Engineer: The target is a PIN family toxin component from Chloroflexota: MIRAVIDTNLIISYLLTQSETTSQLIAHWERGNFVYVISPAMLNELKEVVQRPRLRQHIKGDPAILLDLIEMEAELALHVPTLVGICRDPKDDPIIACAVGGQAAYLVTGDADLLTMVTYQGVTMMRVYDFVNLLNDIETKSR

The starting design is a 70-residue minibinder: MKLTSKERAKRKVDKILRPYRKRIEEFKAAGVKGEEFEKLIDELFYFLLPAFKDSYDYQVMLEELDKAAE

Modelled complex:
């Protein structure tokens, strides 16, 4: 089973826009086509951000539905290493740390700084579009 | 030296908000942050969304918009 960390910004993008690509990503997860790996720190960040009044007022529906599902069904990475100075932008170090500690094969992101790293300790950085296409190909072959 | 993704995102917000800065500051100076001010900020939110469709830097987008609205 494919194991992936999803950049928090992608969940926020889905809640705000329901774009085709982010909607397909969430649908694949809900169908069980990959294991969503998340750390306690990333989950707390997501919960905090969706409660910001300016974001909340633009989210259609109740974001707690998706967040409760993530808390219940995503795999919680409990042994996340402390990584410092790995990324060009230090705010990204905890995301990579989650992927390493949670033994994810992929880190799905739109962040150019992460994407230029290509790989780190067995984790492959991948654009959302490419990751969704990977999952689509696997799902098609399993029919 | 290349800008980080966060620095590029901040520049995008600044560029998009620049024509509206005077209107924002006029609302603040008048002390009127009611429905008309919030409508302007909501319009700017929707103007910003397309600029971030590929990078997904919505947290930076929100931080910079909130700073402008303070």
């Amino acid at each position: 089973m494919i194991r992936a960390v999803i950049d928090t910004n992608l969940i926020i993008s889905y809640l705000l826009t329901q774009s085709e690509t982010t909607s397909q990503l969430i649908a694949h997860w809900e169908r069980g086509n990959f294991v969503y790996v998340i750390s306690p720190a990333m989950l707390n960040e997501l919960k905090e951000v969706v409660q910001r009044p300016r974001l909340r007022q633009h989210i259609k529906g109740d974001p707690a539905i998706l967040l409760d599902l993530i808390e219940m069904e995503a795999e919680l990475a409990l042994h996340v290493p402390t990584l410092v100075g790995i990324c060009r932008d230090p705010k990204d170090d905890p995301i990579i740390a989650c992927a390493v500690g949670g033994q994810a094969a992929y880190l799905v992101t739109g962040d150019a700084d992460l994407l230029t790293m290509v790989t780190y300790q067995g984790v492959t950085m991948m654009r959302v579009y490419d990751f969704v296409n990977l999952l689509n190909d696997i799902e098609t072959k399993s029919r | 030296m290349k800008l980080t993704s966060k620095e590029r995102a901040k520049r995008k917000v600044d560029k998009i908000l620049r024509p509206y800065r005077k209107r924002i500051e006029e609302f603040k100076a008048a002390g009127v942050k009611g429905e008309e001010f919030e409508k302007l900020i909501d319009e700017l939110f929707y103007f910003l969304l397309p600029a971030f469709k590929d990078s997904y830097d919505y947290q930076v987008m929100l931080e910079e918009l909130d700073k402008a609205a303070e």

How does it sit?

Analyst: Its N-terminus and the start of helix 1 meet target Arg88, Asp111 and Asp113. Helices 2 and 3 and their connecting loop cover the target from Asn9 to Leu16 and around Arg54 and His58. All structures and effects of changes are inferred by computation, not measured. Each round is compared with the best design so far, the reference.

Engineer: Is this binder improved by P50A with Y56P?

Analyst: It appears not; predicted binding is about the same. Position 50, in helix 2, has no steady contact either way. In the loop, Pro56 keeps the backbone hydrogen bond to target Asn9 but loses Tyr56's packing, including against target Leu10, Ser13 and Val128. New packing elsewhere may compensate.

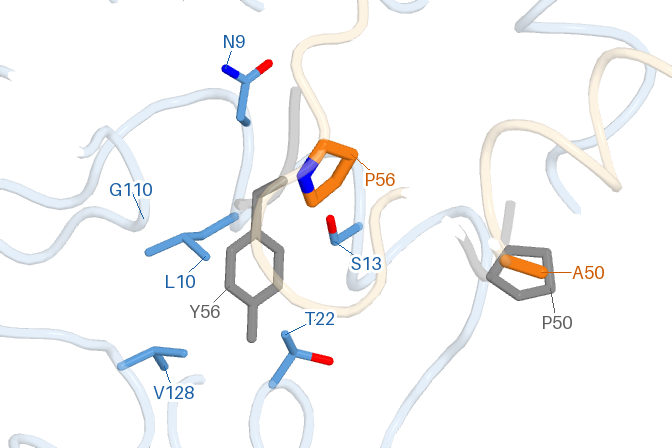
Y56P and P50A with target Asn9, Leu10 and Val128, showing old side chains gray, new ones orange and target residues blue. In every panel, a dashed line is a polar contact in that particular model; the text goes by what most predictions agree on, which may be fewer bonds.

Engineer: Tell me whether the Q59M, L62K variant gains or loses affinity.

Analyst: It loses predicted affinity and has no reliable pose. In helix 3, Gln59 hydrogen-bonds to target Asn9 and Glu45, which methionine's side chain cannot mimic. Lys62 replaces packing on target Leu55 with a positive charge near target arginines. Either could hurt.

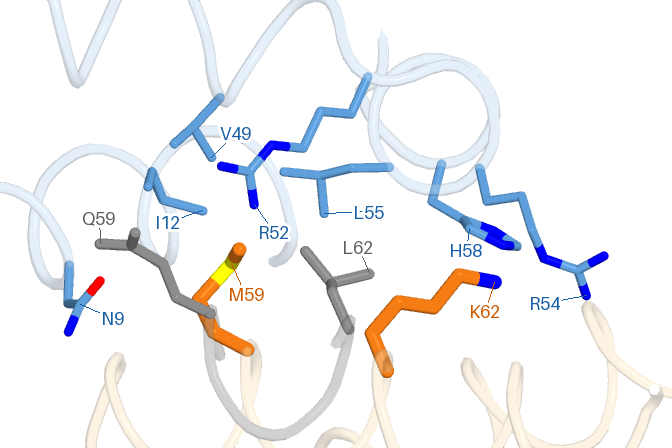
Q59M and L62K with target Asn9, Arg54 and Leu55.

Engineer: Does S55A outperform the reference?

Analyst: No, it is predicted to underperform, with uncertain placement. Ser55, ending helix 2, only grazes target Gly110 and Asp111, so contacts don't explain this. Its hydroxyl might support the next loop.

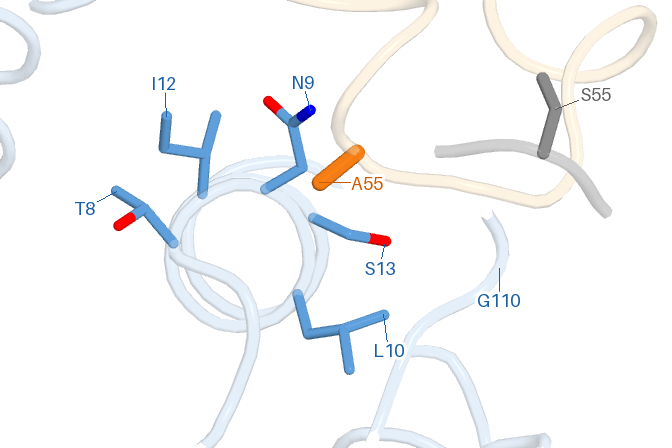
S55A overlaid on the earlier pose, with target Asn9 and Gly110.

Engineer: Is the binder improved by S5R with F45L?

Analyst: It appears not; modelled binding worsens and the pose is unresolved. Ser5, in helix 1, hydrogen-bonds to target Asp111, where arginine may be too bulky. Phe45, in helix 2, rests against target Leu16 and His58, and leucine offers less surface.

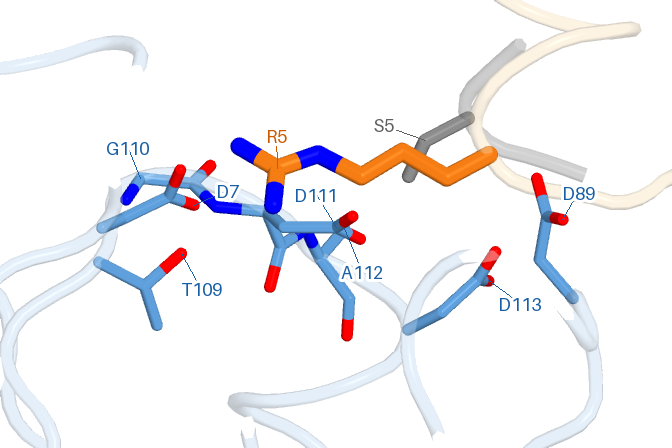
S5R overlaid on the earlier pose, with target Asp111 and Asp113.

Engineer: Does I41D with Y56S gain or lose affinity?

Analyst: It loses predicted affinity, with no dependable pose. Ile41, in helix 2, packs against target Arg54, and aspartate gives up that nonpolar surface. Serine removes the Tyr56 ring, though the proline variant managed without it.

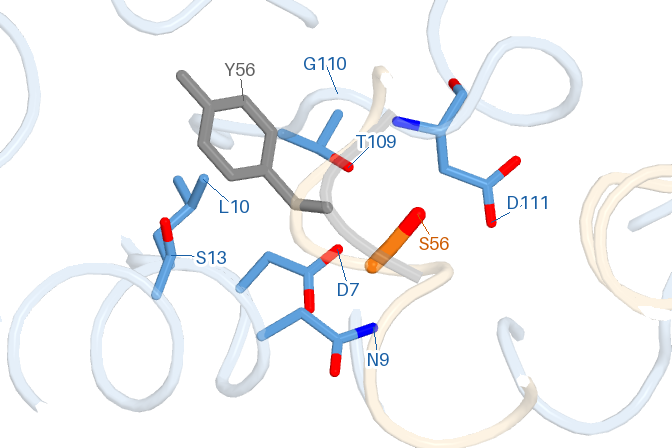
Y56S overlaid on the earlier pose, with target Asn9, Leu10 and Ser13.

Engineer: Does D42S with E70D outperform the reference?

Analyst: Yes, it is predicted to, and it becomes the reference. In helix 2, Ser42 gives up Asp42's hydrogen bonds to target Gln57 and His58. At the C-terminus, Asp70 forms a salt bridge with target Arg54 that Glu70 lacked, and binder Leu62 gains packing on target Arg52 and Arg54. The bridge plausibly helps, but neither change is isolated.

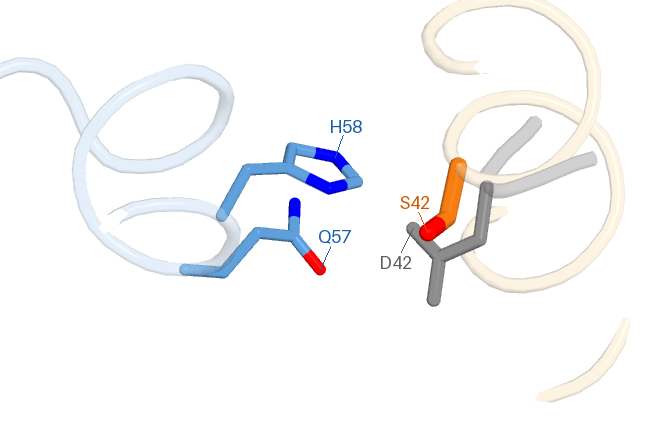
D42S with target Gln57 and His58.

Engineer: Is the binder improved by S5K with Y56S?

Analyst: It appears not; predicted binding worsens sharply, leaving no trustworthy pose. Lysine could complement target Asp111 but may not fit where Ser5 does. Ser56 again lacks the ring that covers target Leu10 and Val128.

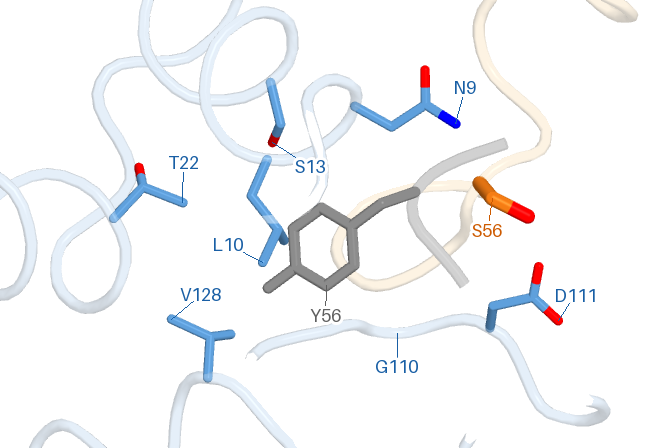
Y56S with target Leu10, Ser13 and Val128.

Engineer: Tell me whether S5K with R8M gains or loses affinity.

Analyst: It loses much predicted affinity, and placement is uncertain. Arg8, in helix 1, only brushes target Ala112, so suspicion falls on replacing the hydrogen-bonding Ser5, without proof.

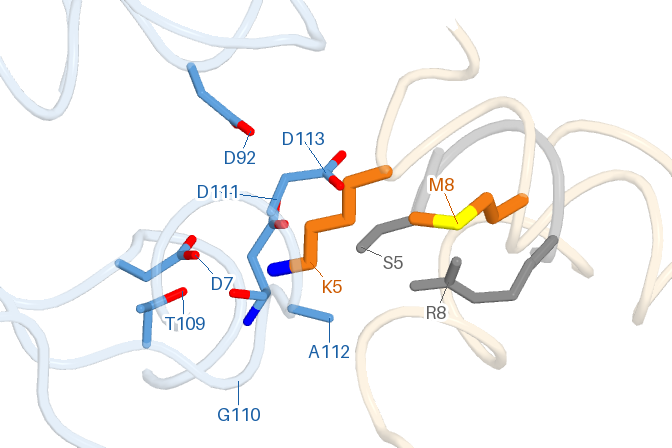
S5K and R8M overlaid on the earlier pose, with target Asp111 and Ala112.

Engineer: Does D66E outperform the reference?

Analyst: Yes, by a large predicted margin, making it the new reference. Asp66, in helix 3, pairs with target Arg54. Glu66 instead forms a salt bridge with target Arg52 while packing along Arg54. The extra methylene probably lets it reach one arginine while binder Asp70 serves the other. Binder Ser5 loses its bond to target Asp111.

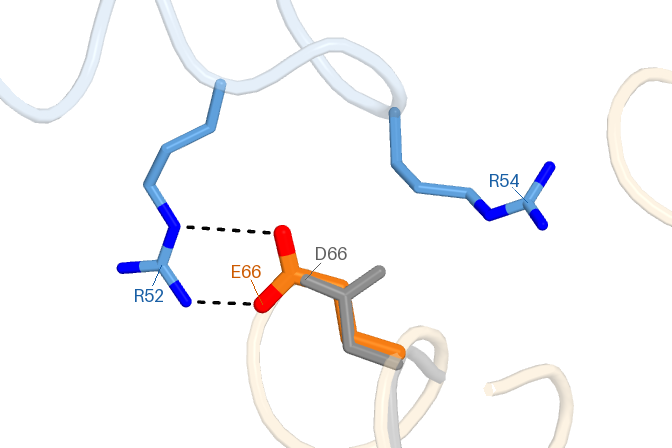
D66E with target Arg52 and Arg54.

Engineer: Is the binder improved by K6A with F45N?

Analyst: It appears not; computed binding is far worse, with no settled pose. Lys6, in helix 1, forms salt bridges with target Asp89, Asp92 and Asp111, which alanine cannot. Polar asparagine also seems a poor substitute for Phe45 against target Leu16 and Leu55.

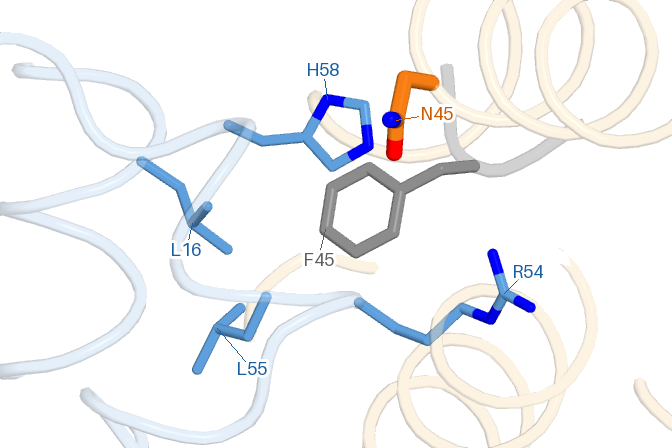
F45N overlaid on the earlier pose, with target Leu16, Leu55 and His58.

Engineer: Does F45T with Y46Q gain or lose affinity?

Analyst: Predicted affinity falls steeply, and the pose is unreliable. Both helix 2 rings pack against target His58. Smaller, polar replacements probably leave that patch poorly covered.

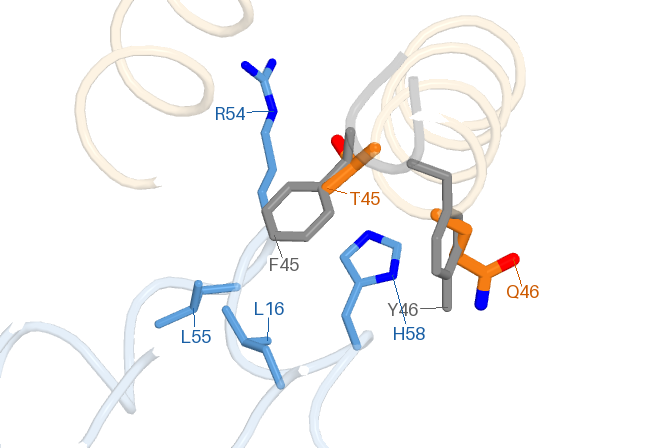
F45T and Y46Q with target Leu16, Leu55 and His58.

Engineer: Does T4F with S5R outperform the reference?

Analyst: No, it is predicted to underperform badly, with no clear placement. Thr4, just before helix 1, packs on target Arg88, and Ser5 has a backbone hydrogen bond to target Asp113. Larger side chains may crowd this close approach.

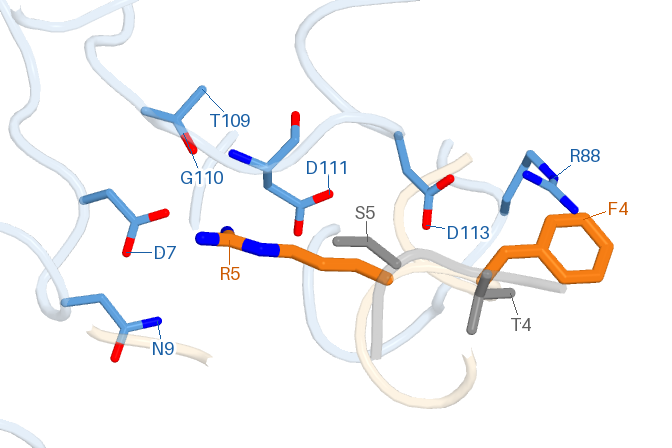
T4F and S5R overlaid on the earlier pose, with target Arg88 and Asp113.

Engineer: Is the binder improved by D57Y with A69W?

Analyst: It appears not; predicted binding drops heavily and the pose is uncertain. Loop residue Asp57 sits near the like-charged target Asp111, and Ala69, in helix 3, skims target Arg54. Added bulk could outweigh any relief from repulsion.

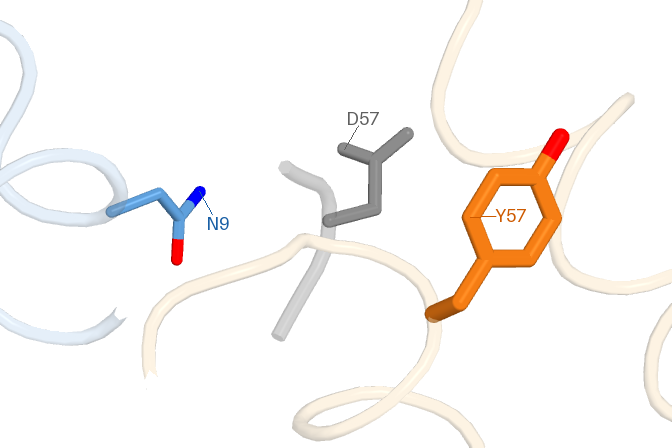
D57Y overlaid on the earlier pose, with target Asn9.

Engineer: Tell me whether F37Y with F47E gains or loses affinity.

Analyst: It gains predicted affinity and becomes the reference. Both positions are in helix 2. Position 37 grazes target Arg54 before and after, and 47 has no steady contact. Binder Ser5 regains its bond to target Asp111, but the changed residues' own contacts don't explain the gain.

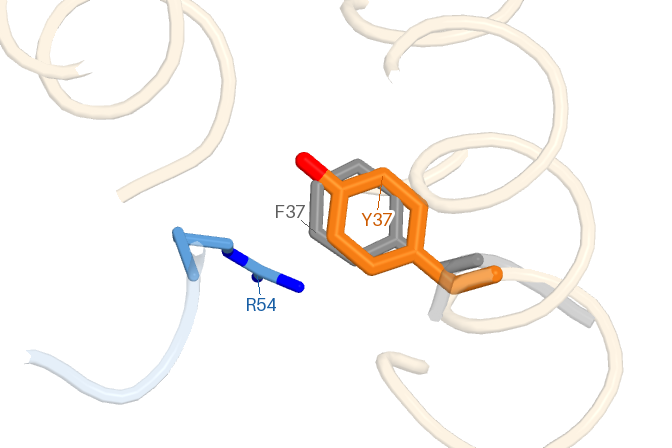
F37Y with target Arg54.

Engineer: Does F45L with Q59P outperform the reference?

Analyst: No, it is predicted to fall far short, without a reliable pose. Leucine shrinks Phe45's packing surface, and proline cannot reproduce Gln59's side-chain hydrogen bond to target Asn9. Either may be responsible.

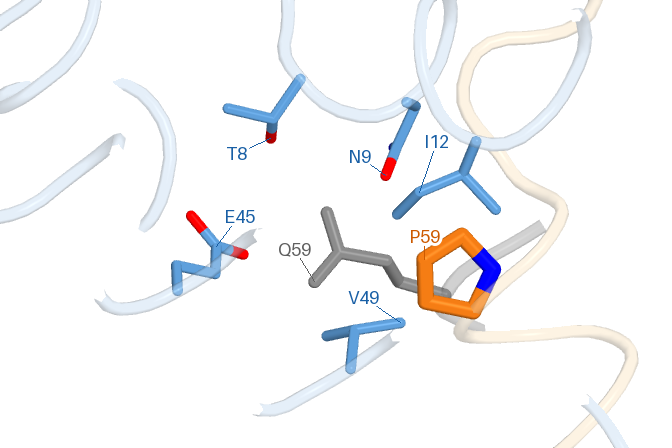
Q59P with target Asn9, Ile12 and Glu45.

Engineer: Is the binder improved by L17M?

Analyst: It appears not; modelled binding worsens. Neither residue at this helix 1 position steadily touches the target, so contacts give no explanation. The binder's internal packing might be disturbed.

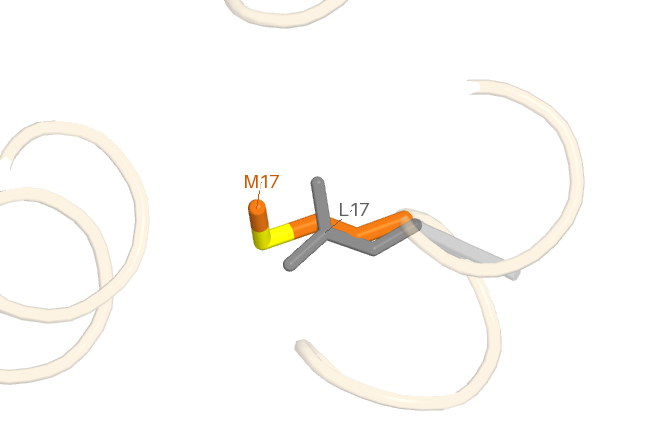
L17M, with no target residue close enough to draw.

Engineer: Does D57N gain or lose affinity?

Analyst: Neither; predicted affinity is essentially unchanged. Asn57 removes the like charge near target Asp111 and only brushes it and target Asn9, while binder Ser5 loses its bond to Asp111. The repulsion may be minor, or the effects may cancel.

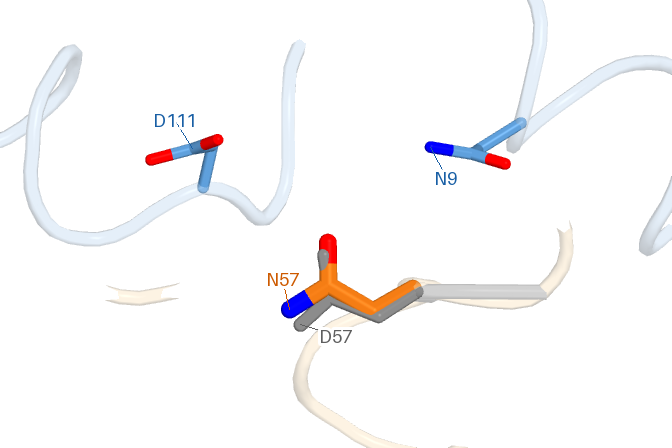
D57N with target Asn9 and Asp111.

Engineer: Does Q59P alone outperform the reference?

Analyst: No, it is predicted to do far worse. Pro59 still packs against target Asn9 but loses Gln59's backbone and side-chain hydrogen bonds to it, along with packing on target Ile12. New contacts from binder Lys6, Arg8 and Tyr56 don't make up for it, suggesting that glutamine is an anchor.

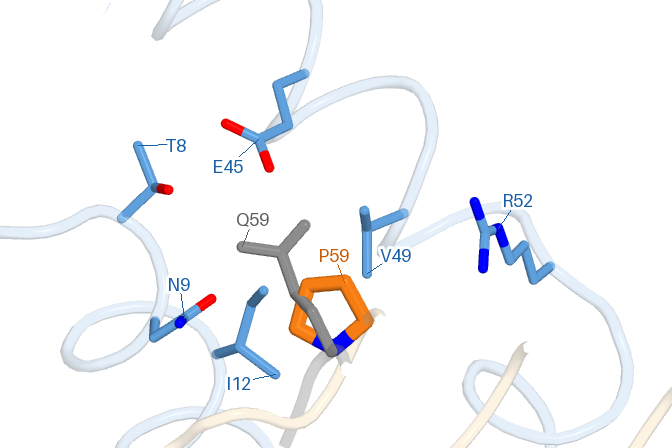
Q59P with target Asn9, Ile12 and Val49.

Engineer: Is the binder improved by Y56P with Q59P?

Analyst: It appears not; predicted binding is much worse, with no credible pose. Tyr56 and Gln59 both hydrogen-bond to target Asn9. Since Q59P is so costly alone, it could account for the drop.

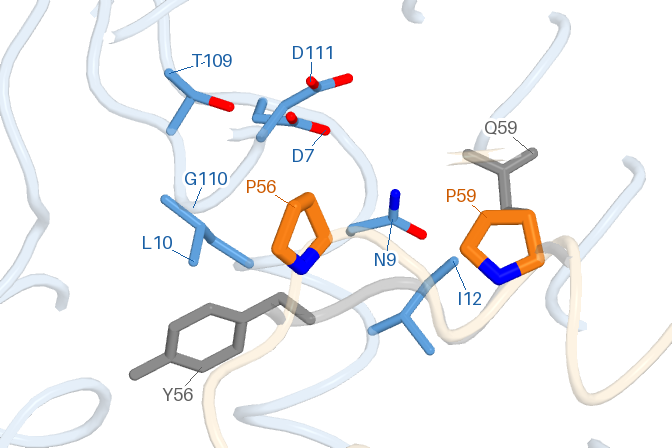
Y56P and Q59P overlaid on the earlier pose, with target Asn9, Leu10 and Ile12.

Engineer: Which design is best overall?

Analyst: The one carrying D42S, E70D, D66E, F37Y and F47E, confidently placed and predicted to bind far better than the start: MKLTSKERAKRKVDKILRPYRKRIEEFKAAGVKGEEYEKLISELFYELLPAFKDSYDYQVMLEELEKAAD

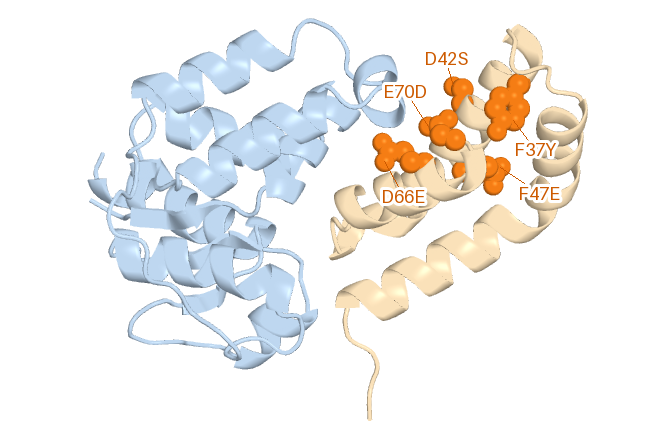
The final complex, target pale blue and binder pale orange, with side chains that differ from the start as orange spheres.

Engineer: What does this target want from a binder?

Analyst: The predictions favor acidic side chains that reach target Arg52 and Arg54, most clearly binder Glu66, with Asp70 alongside. They favor binder Gln59 hydrogen-bonding to target Asn9, and serine over alanine at binder position 55.

Less certainly, since the evidence comes from paired changes, they favor binder Phe45, Tyr46 and Leu62 packing over the target's Leu16, Leu55 and His58 patch, and a small Ser5 and positive Lys6 facing the target's aspartates. Binder Tyr58 also packs on target Ile12, Ser13 and Leu16, but is never varied.

They argue against proline at binder position 59 and methionine at 17, and more tentatively against long basic side chains at 5 and smaller or polar ones at 45.